User: The target is a glutaredoxin domain-containing protein from Chloroflexota, and the binder is an antibody Fv.

Target: MSKHVVVYGRTSFCPDLARSQRFLEANQVAYTQINIDQDDAAGALVEGWVGYRSVPTIVVAEAGSNLPFEEPAPLPAGREARSFDRGTVITEPSDEALSGFLKRNGLLS

Starting design: VH: QVQLVQSGAEVKKPGASVKVSCKAFGYTFTVYIIHWVRQAPGQGLEWVGWILPVWGETKYAQKFQGRVTMTRDTSISTAYMELSRLRSDDTAVYYCARRDLIGVNRYLDVWGQGTMVTVSS VL: DIQMTQSPSSVSASVGDRVTIACRASQDISNYLNWYQQRPGKAPQLLIYAASTLQSGVPSRFSGSGSGTDFTLTINSLQPEDFATYYCQQTRRGPYTFGGGTKLEIK

The predicted pose of the binder on its target:
Amino acid sequence: MSKHVVVYGRTSFCPDLARSQRFLEANQVAYTQINIDQDDAAGALVEGWVGYRSVPTIVVAEAGSNLPFEEPAPLPAGREARSFDRGTVITEPSDEALSGFLKRNGLLS
Amino acid sequence: QVQLVQSGAEVKKPGASVKVSCKAFGYTFTVYIIHWVRQAPGQGLEWVGWILPVWGETKYAQKFQGRVTMTRDTSISTAYMELSRLRSDDTAVYYCARRDLIGVNRYLDVWGQGTMVTVSS
Amino acid sequence: DIQMTQSPSSVSASVGDRVTIACRASQDISNYLNWYQQRPGKAPQLLIYAASTLQSGVPSRFSGSGSGTDFTLTINSLQPEDFATYYCQQTRRGPYTFGGGTKLEIK
């Protein structure tokens, strides 16, 4: 199945979002953005995956979907969500973590 | 009070289709996933699939892929499950149940009363 | 798909007994394990979620334990209303499969 990247972001400026957008664009990784400040259901989904309304939250979805193609892996007890690869979801990643997440999902060489 | 109310019992012939409705009361319909679960007489529970009402996105168990369609009408807080090309082993009670989007736990806290679908010649 | 195996398939017990029902997952599901009670002719009702958290309104004689692949539901001091069928369900990944059920019957 074809997979694509969905970025759960916001319309207002966010340095973490800007960093991840620059990384994706520099590596020619196409993405769809959904802004959780304009879509309360999208915010609720992020909160259900991450535990809070984290931006950016980056998801690998099947074509035609905005949802993770599998439920995200659990966050280990005591582990911060930031940069942790949850299989299909990663939130507030460093460029290094985002690169690894995309490579593991076959979306970056 | 929070509840899910399903349409009434159906009797169908093999090859027909059935569409079961599930109307939500007492909560914001669009922010809860609706699951569909069936139970053949004397048997256990079998997951059919779910729909996210706000976006209409669905997931189906592979067994039902190509025969099941889940839809909703958010204006009347109602979810639907349609099963086509019915056969006798589709005879079951069909339940809808909700799952909260918020929170990391994935449980079905409110169930409809069930809809008996009987498929017989 | 993750397969859920419940044991025993049925158990006979008396009011006041302690009963333990087992549920095993075919792969690691962390704590994404729910327990439901179904009385004859009724829809299932949630008892326990996240392996061990009691749903609001569920009596304290019910408890759940386990993580990973092996889980148990324990009912202390059975009451007449507890004679029902019990199902586990995993929600780690779709399809969200149920165990085959354990029918608890009065001895």

How does the antibody sit?

Advisor: All structures and binding outcomes here are computational estimates, and none has been measured. Numbering runs sequentially along each chain.

Heavy-chain W50, L52, W55 and E57 gather around L67 in a target loop, while heavy-chain V54, L101 and I102 lie along the target helix from A41 onward. Farther along the loop, target E70 forms a salt bridge with light-chain R93, and target E71 with heavy-chain R99 and R106.

User: What happens with heavy-chain K59L and L101F?

Advisor: The predicted effect is strongly negative. In the parent sequence, the best design so far, K59 forms a salt bridge with target E62 and L101 rests on target A44 and L45. The variant cannot be placed reliably, so lost charge and added bulk are only possible causes.

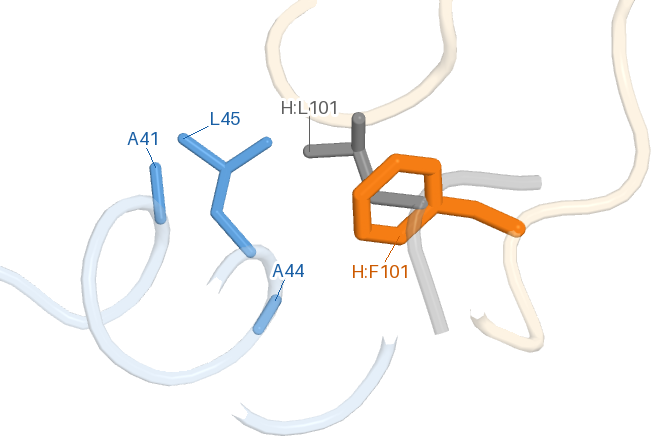
Heavy-chain L101F is overlaid on the earlier pose, with the old side chain gray, the new one orange and target A41, A44 and L45 blue. The close-ups each come from a single predicted structure, whose polar contacts are dashed; the discussion ignores those that don't recur across predictions.

User: And heavy-chain G103P?

Advisor: This variant is expected to be a much weaker binder. G103 only grazes target G48, and no dependable pose emerges with proline, which may restrict the backbone of CDR-H3.

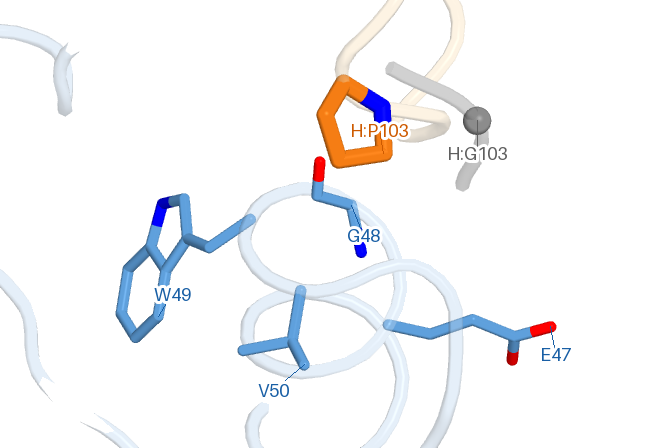
Heavy-chain G103P is overlaid on the earlier pose near target G48 and W49.

User: What about heavy-chain I33Y?

Advisor: Its predicted effect is strongly positive, and Y33 joins the parent sequence. I33 has no consistent contact, whereas the longer tyrosine reaches target L45, probably covering more nonpolar surface. Target E71 also gains a hydrogen bond to the backbone of light-chain G94, while losing its salt bridges to heavy-chain R99 and R106.

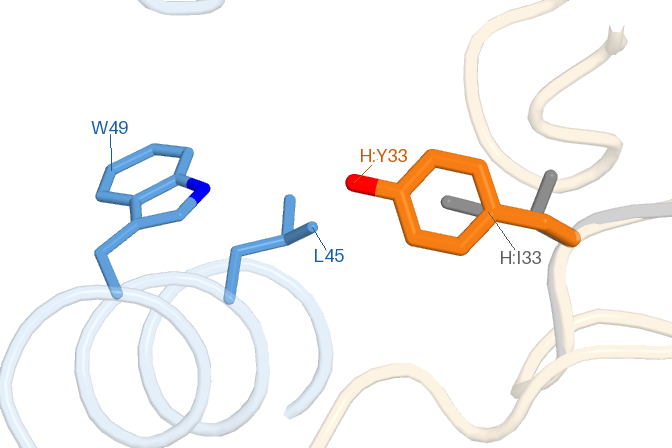
Heavy-chain I33Y is shown with target L45 and W49.

User: How do heavy-chain E57M and light-chain G94R fare?

Advisor: Together they have a large negative predicted effect. E57 hydrogen-bonds to target S65 and the N66 backbone, which methionine is poorly suited to do. Arginine might also crowd the spot where G94 meets target E71, but the new contacts are uncertain.

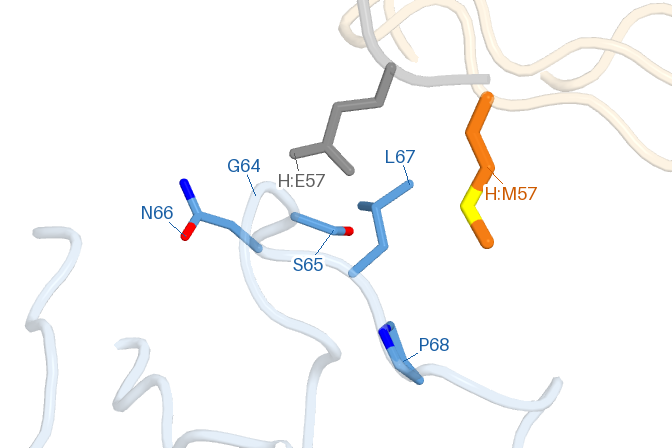
Heavy-chain E57M appears beside target S65, N66 and L67.

User: What does a round with heavy-chain L52D and I102F give?

Advisor: A much weaker binder is expected, in a different pose. L52 normally covers target L45 and L67, and I102 target A44 and E47. Now D52 lies against target R22, while F102 meets target T11, S12, F13, L17 and A18, its backbone bonding to Q33 and N35. A charge between two leucines may disfavor the original site, though neither substitution is isolated.

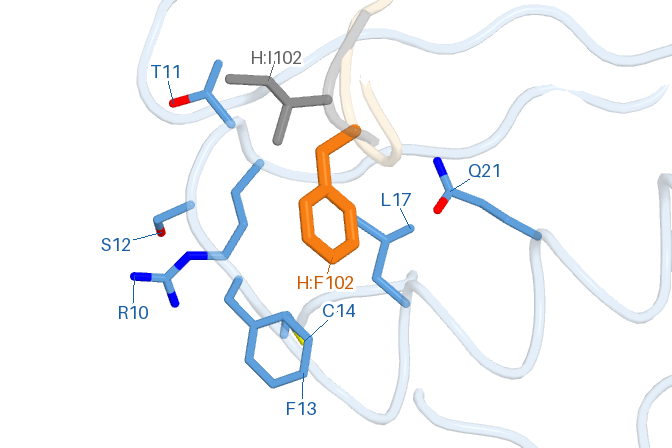
Heavy-chain I102F is shown near target T11, F13 and L17, with the old binder overlaid on the new pose.

User: And heavy-chain I102P alone?

Advisor: The predicted effect is sharply negative, with no trustworthy placement. Proline may bend the loop and give up isoleucine's packing against target A44 and E47.

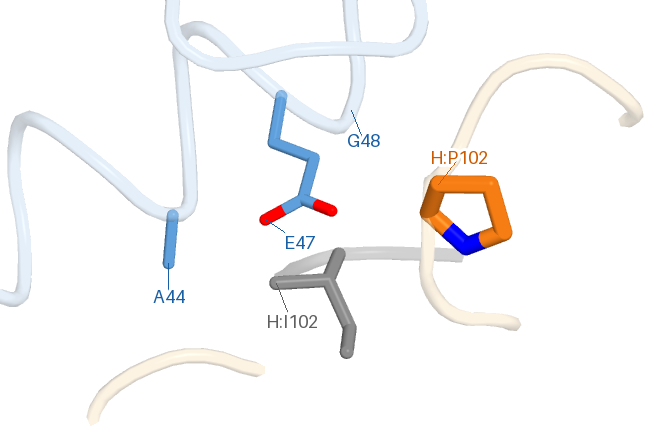
Heavy-chain I102P is drawn with target A44, E47 and G48.

User: What about light-chain S30R and R92K?

Advisor: That pair is expected to make a far weaker binder. S30 brushes target P74, while R92 touches target A73 and hydrogen-bonds to the E71 backbone. Lysine may not reproduce arginine's bonding geometry, but without a reliable pose either substitution could be responsible.

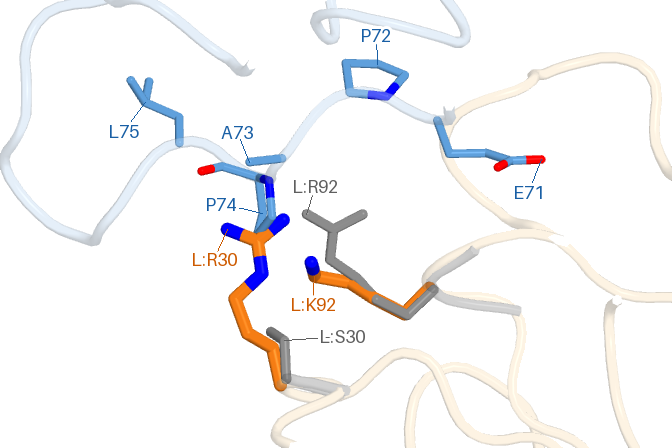
Light-chain R92K and S30R are overlaid on the earlier pose along target E71 to L75.

User: How about heavy-chain E57P and I102L?

Advisor: Their predicted effect is very negative, and the new contacts are unresolved. Proline cannot supply glutamate's hydrogen bonds to target S65 and N66, and leucine's different branching may fit target A44 and E47 less well.

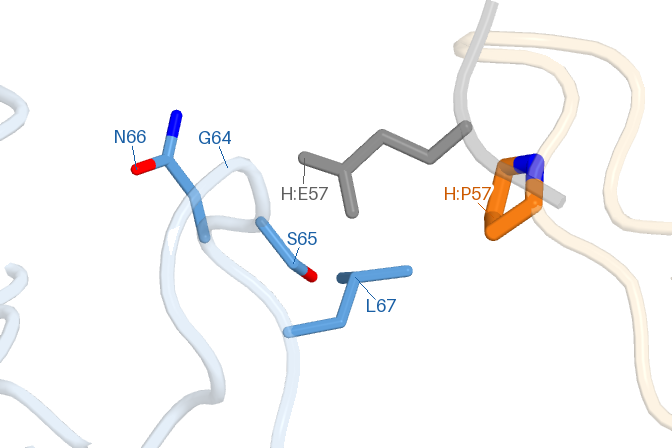
Heavy-chain E57P is shown beside target G64 to L67.

User: What does heavy-chain G103P do now that Y33 is present?

Advisor: It is again expected to give a much weaker binder. Unlike glycine, which has no stable contact, P103 meets target W49, P72 and P74. Other contacts form too, but heavy-chain W50 leaves target L67, and heavy-chain L101 and I102 leave target A44. Those losses seem to outweigh the gains.

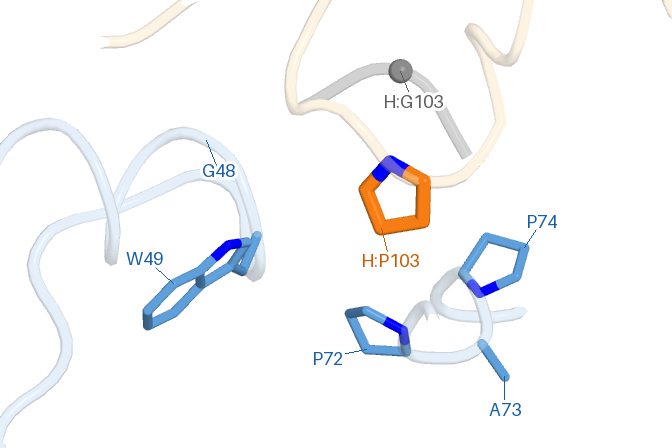
Heavy-chain G103P appears with target W49, P72 and P74, with the old binder overlaid on the new pose.

User: And heavy-chain V54Y together with G103P?

Advisor: This is expected to be a much stronger binder, and both substitutions enter the parent sequence. V54 touches target A41; Y54 keeps that contact and also packs against and hydrogen-bonds to target D39, as suits a ring tipped with a hydroxyl. P103 now only skims target G48. Heavy-chain W55 gains target I34, while heavy-chain R106 and light-chain R92 lose hydrogen bonds to the target backbone.

Only Y54 separates this variant from the previous round's, so tyrosine accounts for the difference between them. Whether proline helps alongside it is unknown.

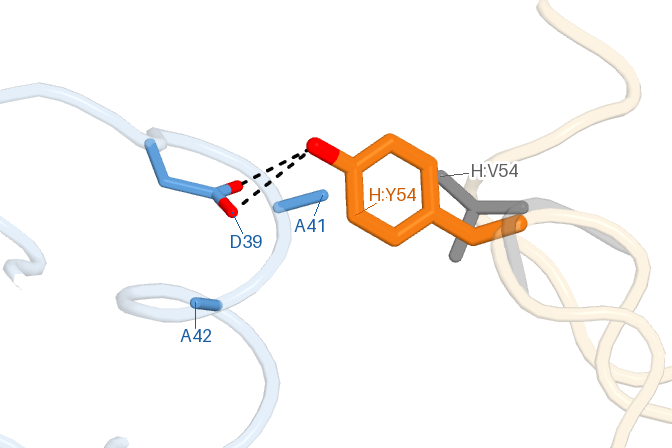
Heavy-chain V54Y is drawn with target D39, A41 and A42.

User: What follows from heavy-chain W55Y and R106F?

Advisor: A large negative effect is predicted. W55 spans target I34, A42, L45, N66 and L67, and R106 lies against target E71. No clear pose emerges, but tyrosine may cover that broad patch incompletely, and phenylalanine offers an acidic neighbor no complementary charge.

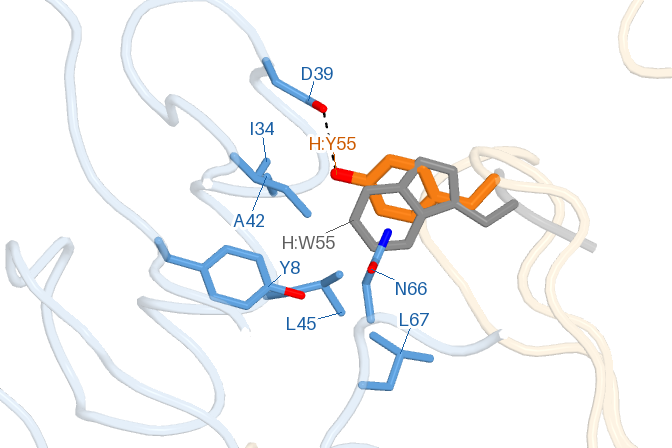
Heavy-chain W55Y is shown among target I34, A42, L45, N66 and L67.

User: And heavy-chain I102R with N105H?

Advisor: The variant is expected to be a far weaker binder, and its placement is uncertain. I102 rests on target A44 and E47 and shares a backbone hydrogen bond with target G48, while N105 has no lasting contact. Arginine could disturb that fit, or histidine could reshape the loop.

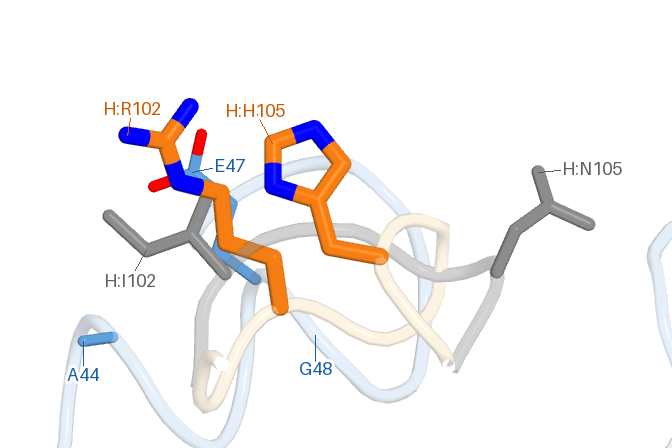
Heavy-chain I102R and N105H are overlaid on the earlier pose with target A44, E47 and G48.

User: What about heavy-chain Y54V with light-chain S30N?

Advisor: The predicted effect is strongly negative. Valine touches target A41 and L45 but loses the hydrogen bond to D39, and N30 drops serine's faint contact with target P74. Among other shifts, heavy-chain W55 loses target I34 and heavy-chain L101 loses target A44. This supports a role for Y54, although S30N may contribute.

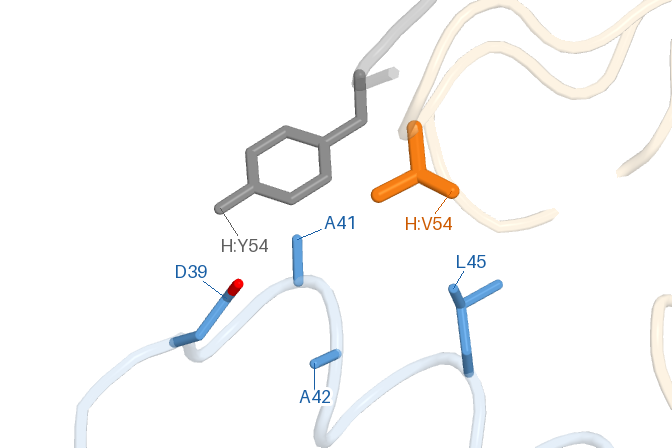
Heavy-chain Y54V appears with target D39, A41, A42 and L45.

User: How do light-chain Y32W and Y96N fare?

Advisor: They are expected to yield a much weaker binder. Y32 lies against target P74, and Y96 both touches and hydrogen-bonds to target E71. Tryptophan may be too bulky or asparagine too short, but there is no firm pose to decide.

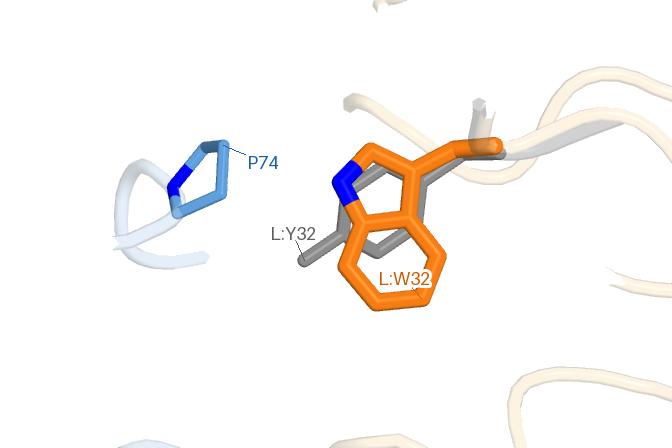
Light-chain Y32W is overlaid on the earlier pose beside target P74.

User: And heavy-chain V104I with light-chain R92L?

Advisor: This round's predicted effect is heavily negative. V104 sits against target G48, while R92 only skirts target E71 to P74. The variant has no reliable placement, and these modest contacts do not explain so large a drop.

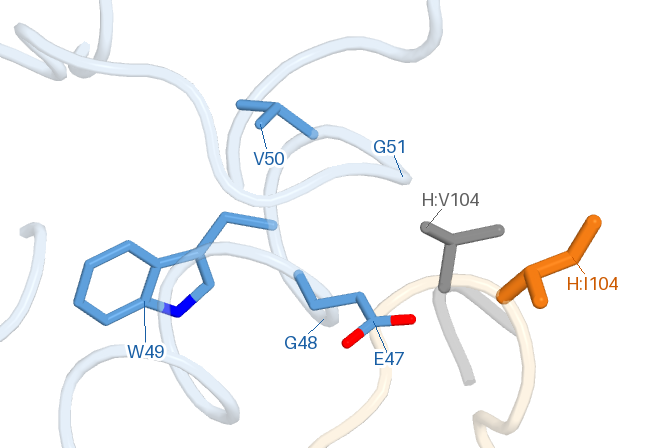
Heavy-chain V104I is overlaid on the earlier pose near target E47 to G51.

User: What does heavy-chain E57L do?

Advisor: A far weaker binder is expected, with no settled pose. Leucine might pack near target S65 and L67, but its side chain cannot hydrogen-bond to target S65 or the N66 backbone. Losing those bonds would also fit the methionine and proline variants.

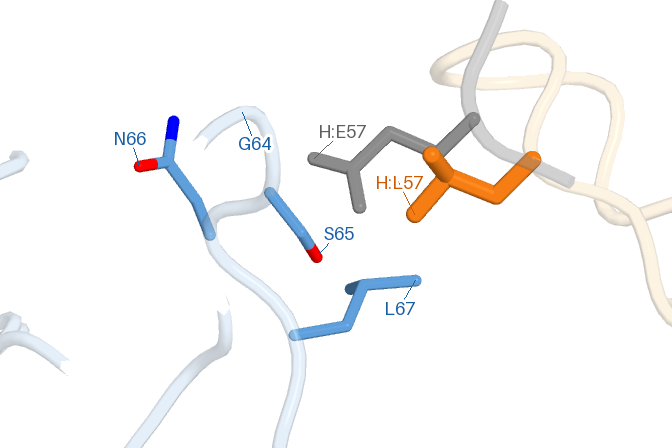
Heavy-chain E57L is drawn beside target S65, N66 and L67.

User: Which design ranks best overall?

Advisor: The one carrying heavy-chain I33Y, V54Y and G103P. It is expected to be a much stronger binder than the start, and its interface is predicted with confidence.

Final design: VH: QVQLVQSGAEVKKPGASVKVSCKAFGYTFTVYYIHWVRQAPGQGLEWVGWILPYWGETKYAQKFQGRVTMTRDTSISTAYMELSRLRSDDTAVYYCARRDLIPVNRYLDVWGQGTMVTVSS VL: DIQMTQSPSSVSASVGDRVTIACRASQDISNYLNWYQQRPGKAPQLLIYAASTLQSGVPSRFSGSGSGTDFTLTINSLQPEDFATYYCQQTRRGPYTFGGGTKLEIK

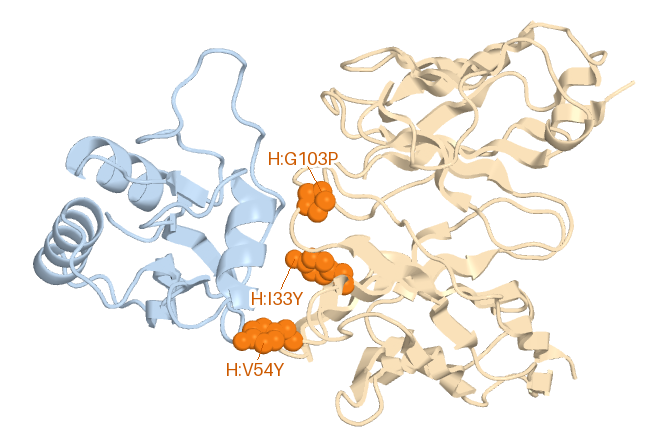
The whole complex shows the target in pale blue and the binder in pale orange, with side chains that differ from the start as orange spheres.

User: What does this target want from a binder?

Advisor: The predictions favor aromatic and aliphatic cover over target L45 and L67, supplied by heavy-chain Y33, W50, L52 and W55. Beside that patch they favor hydrogen-bonding side chains: heavy-chain Y54 for target D39, and heavy-chain E57 for target S65 and N66.

Aliphatic heavy-chain L101, I102 and V104 follow the target helix. Light-chain R93 pairs with target E70, light-chain G94 and Y96 bond to target E71, and light-chain Y32 covers target P74, though none of these light-chain roles is tested singly.

The predictions argue against a nonpolar residue at heavy-chain 57, proline at heavy-chain 102, and proline at heavy-chain 103 without Y54. More tentatively, since the evidence comes from paired substitutions, they disfavor putting charge into the leucine patch or shrinking heavy-chain W55 and light-chain Y96.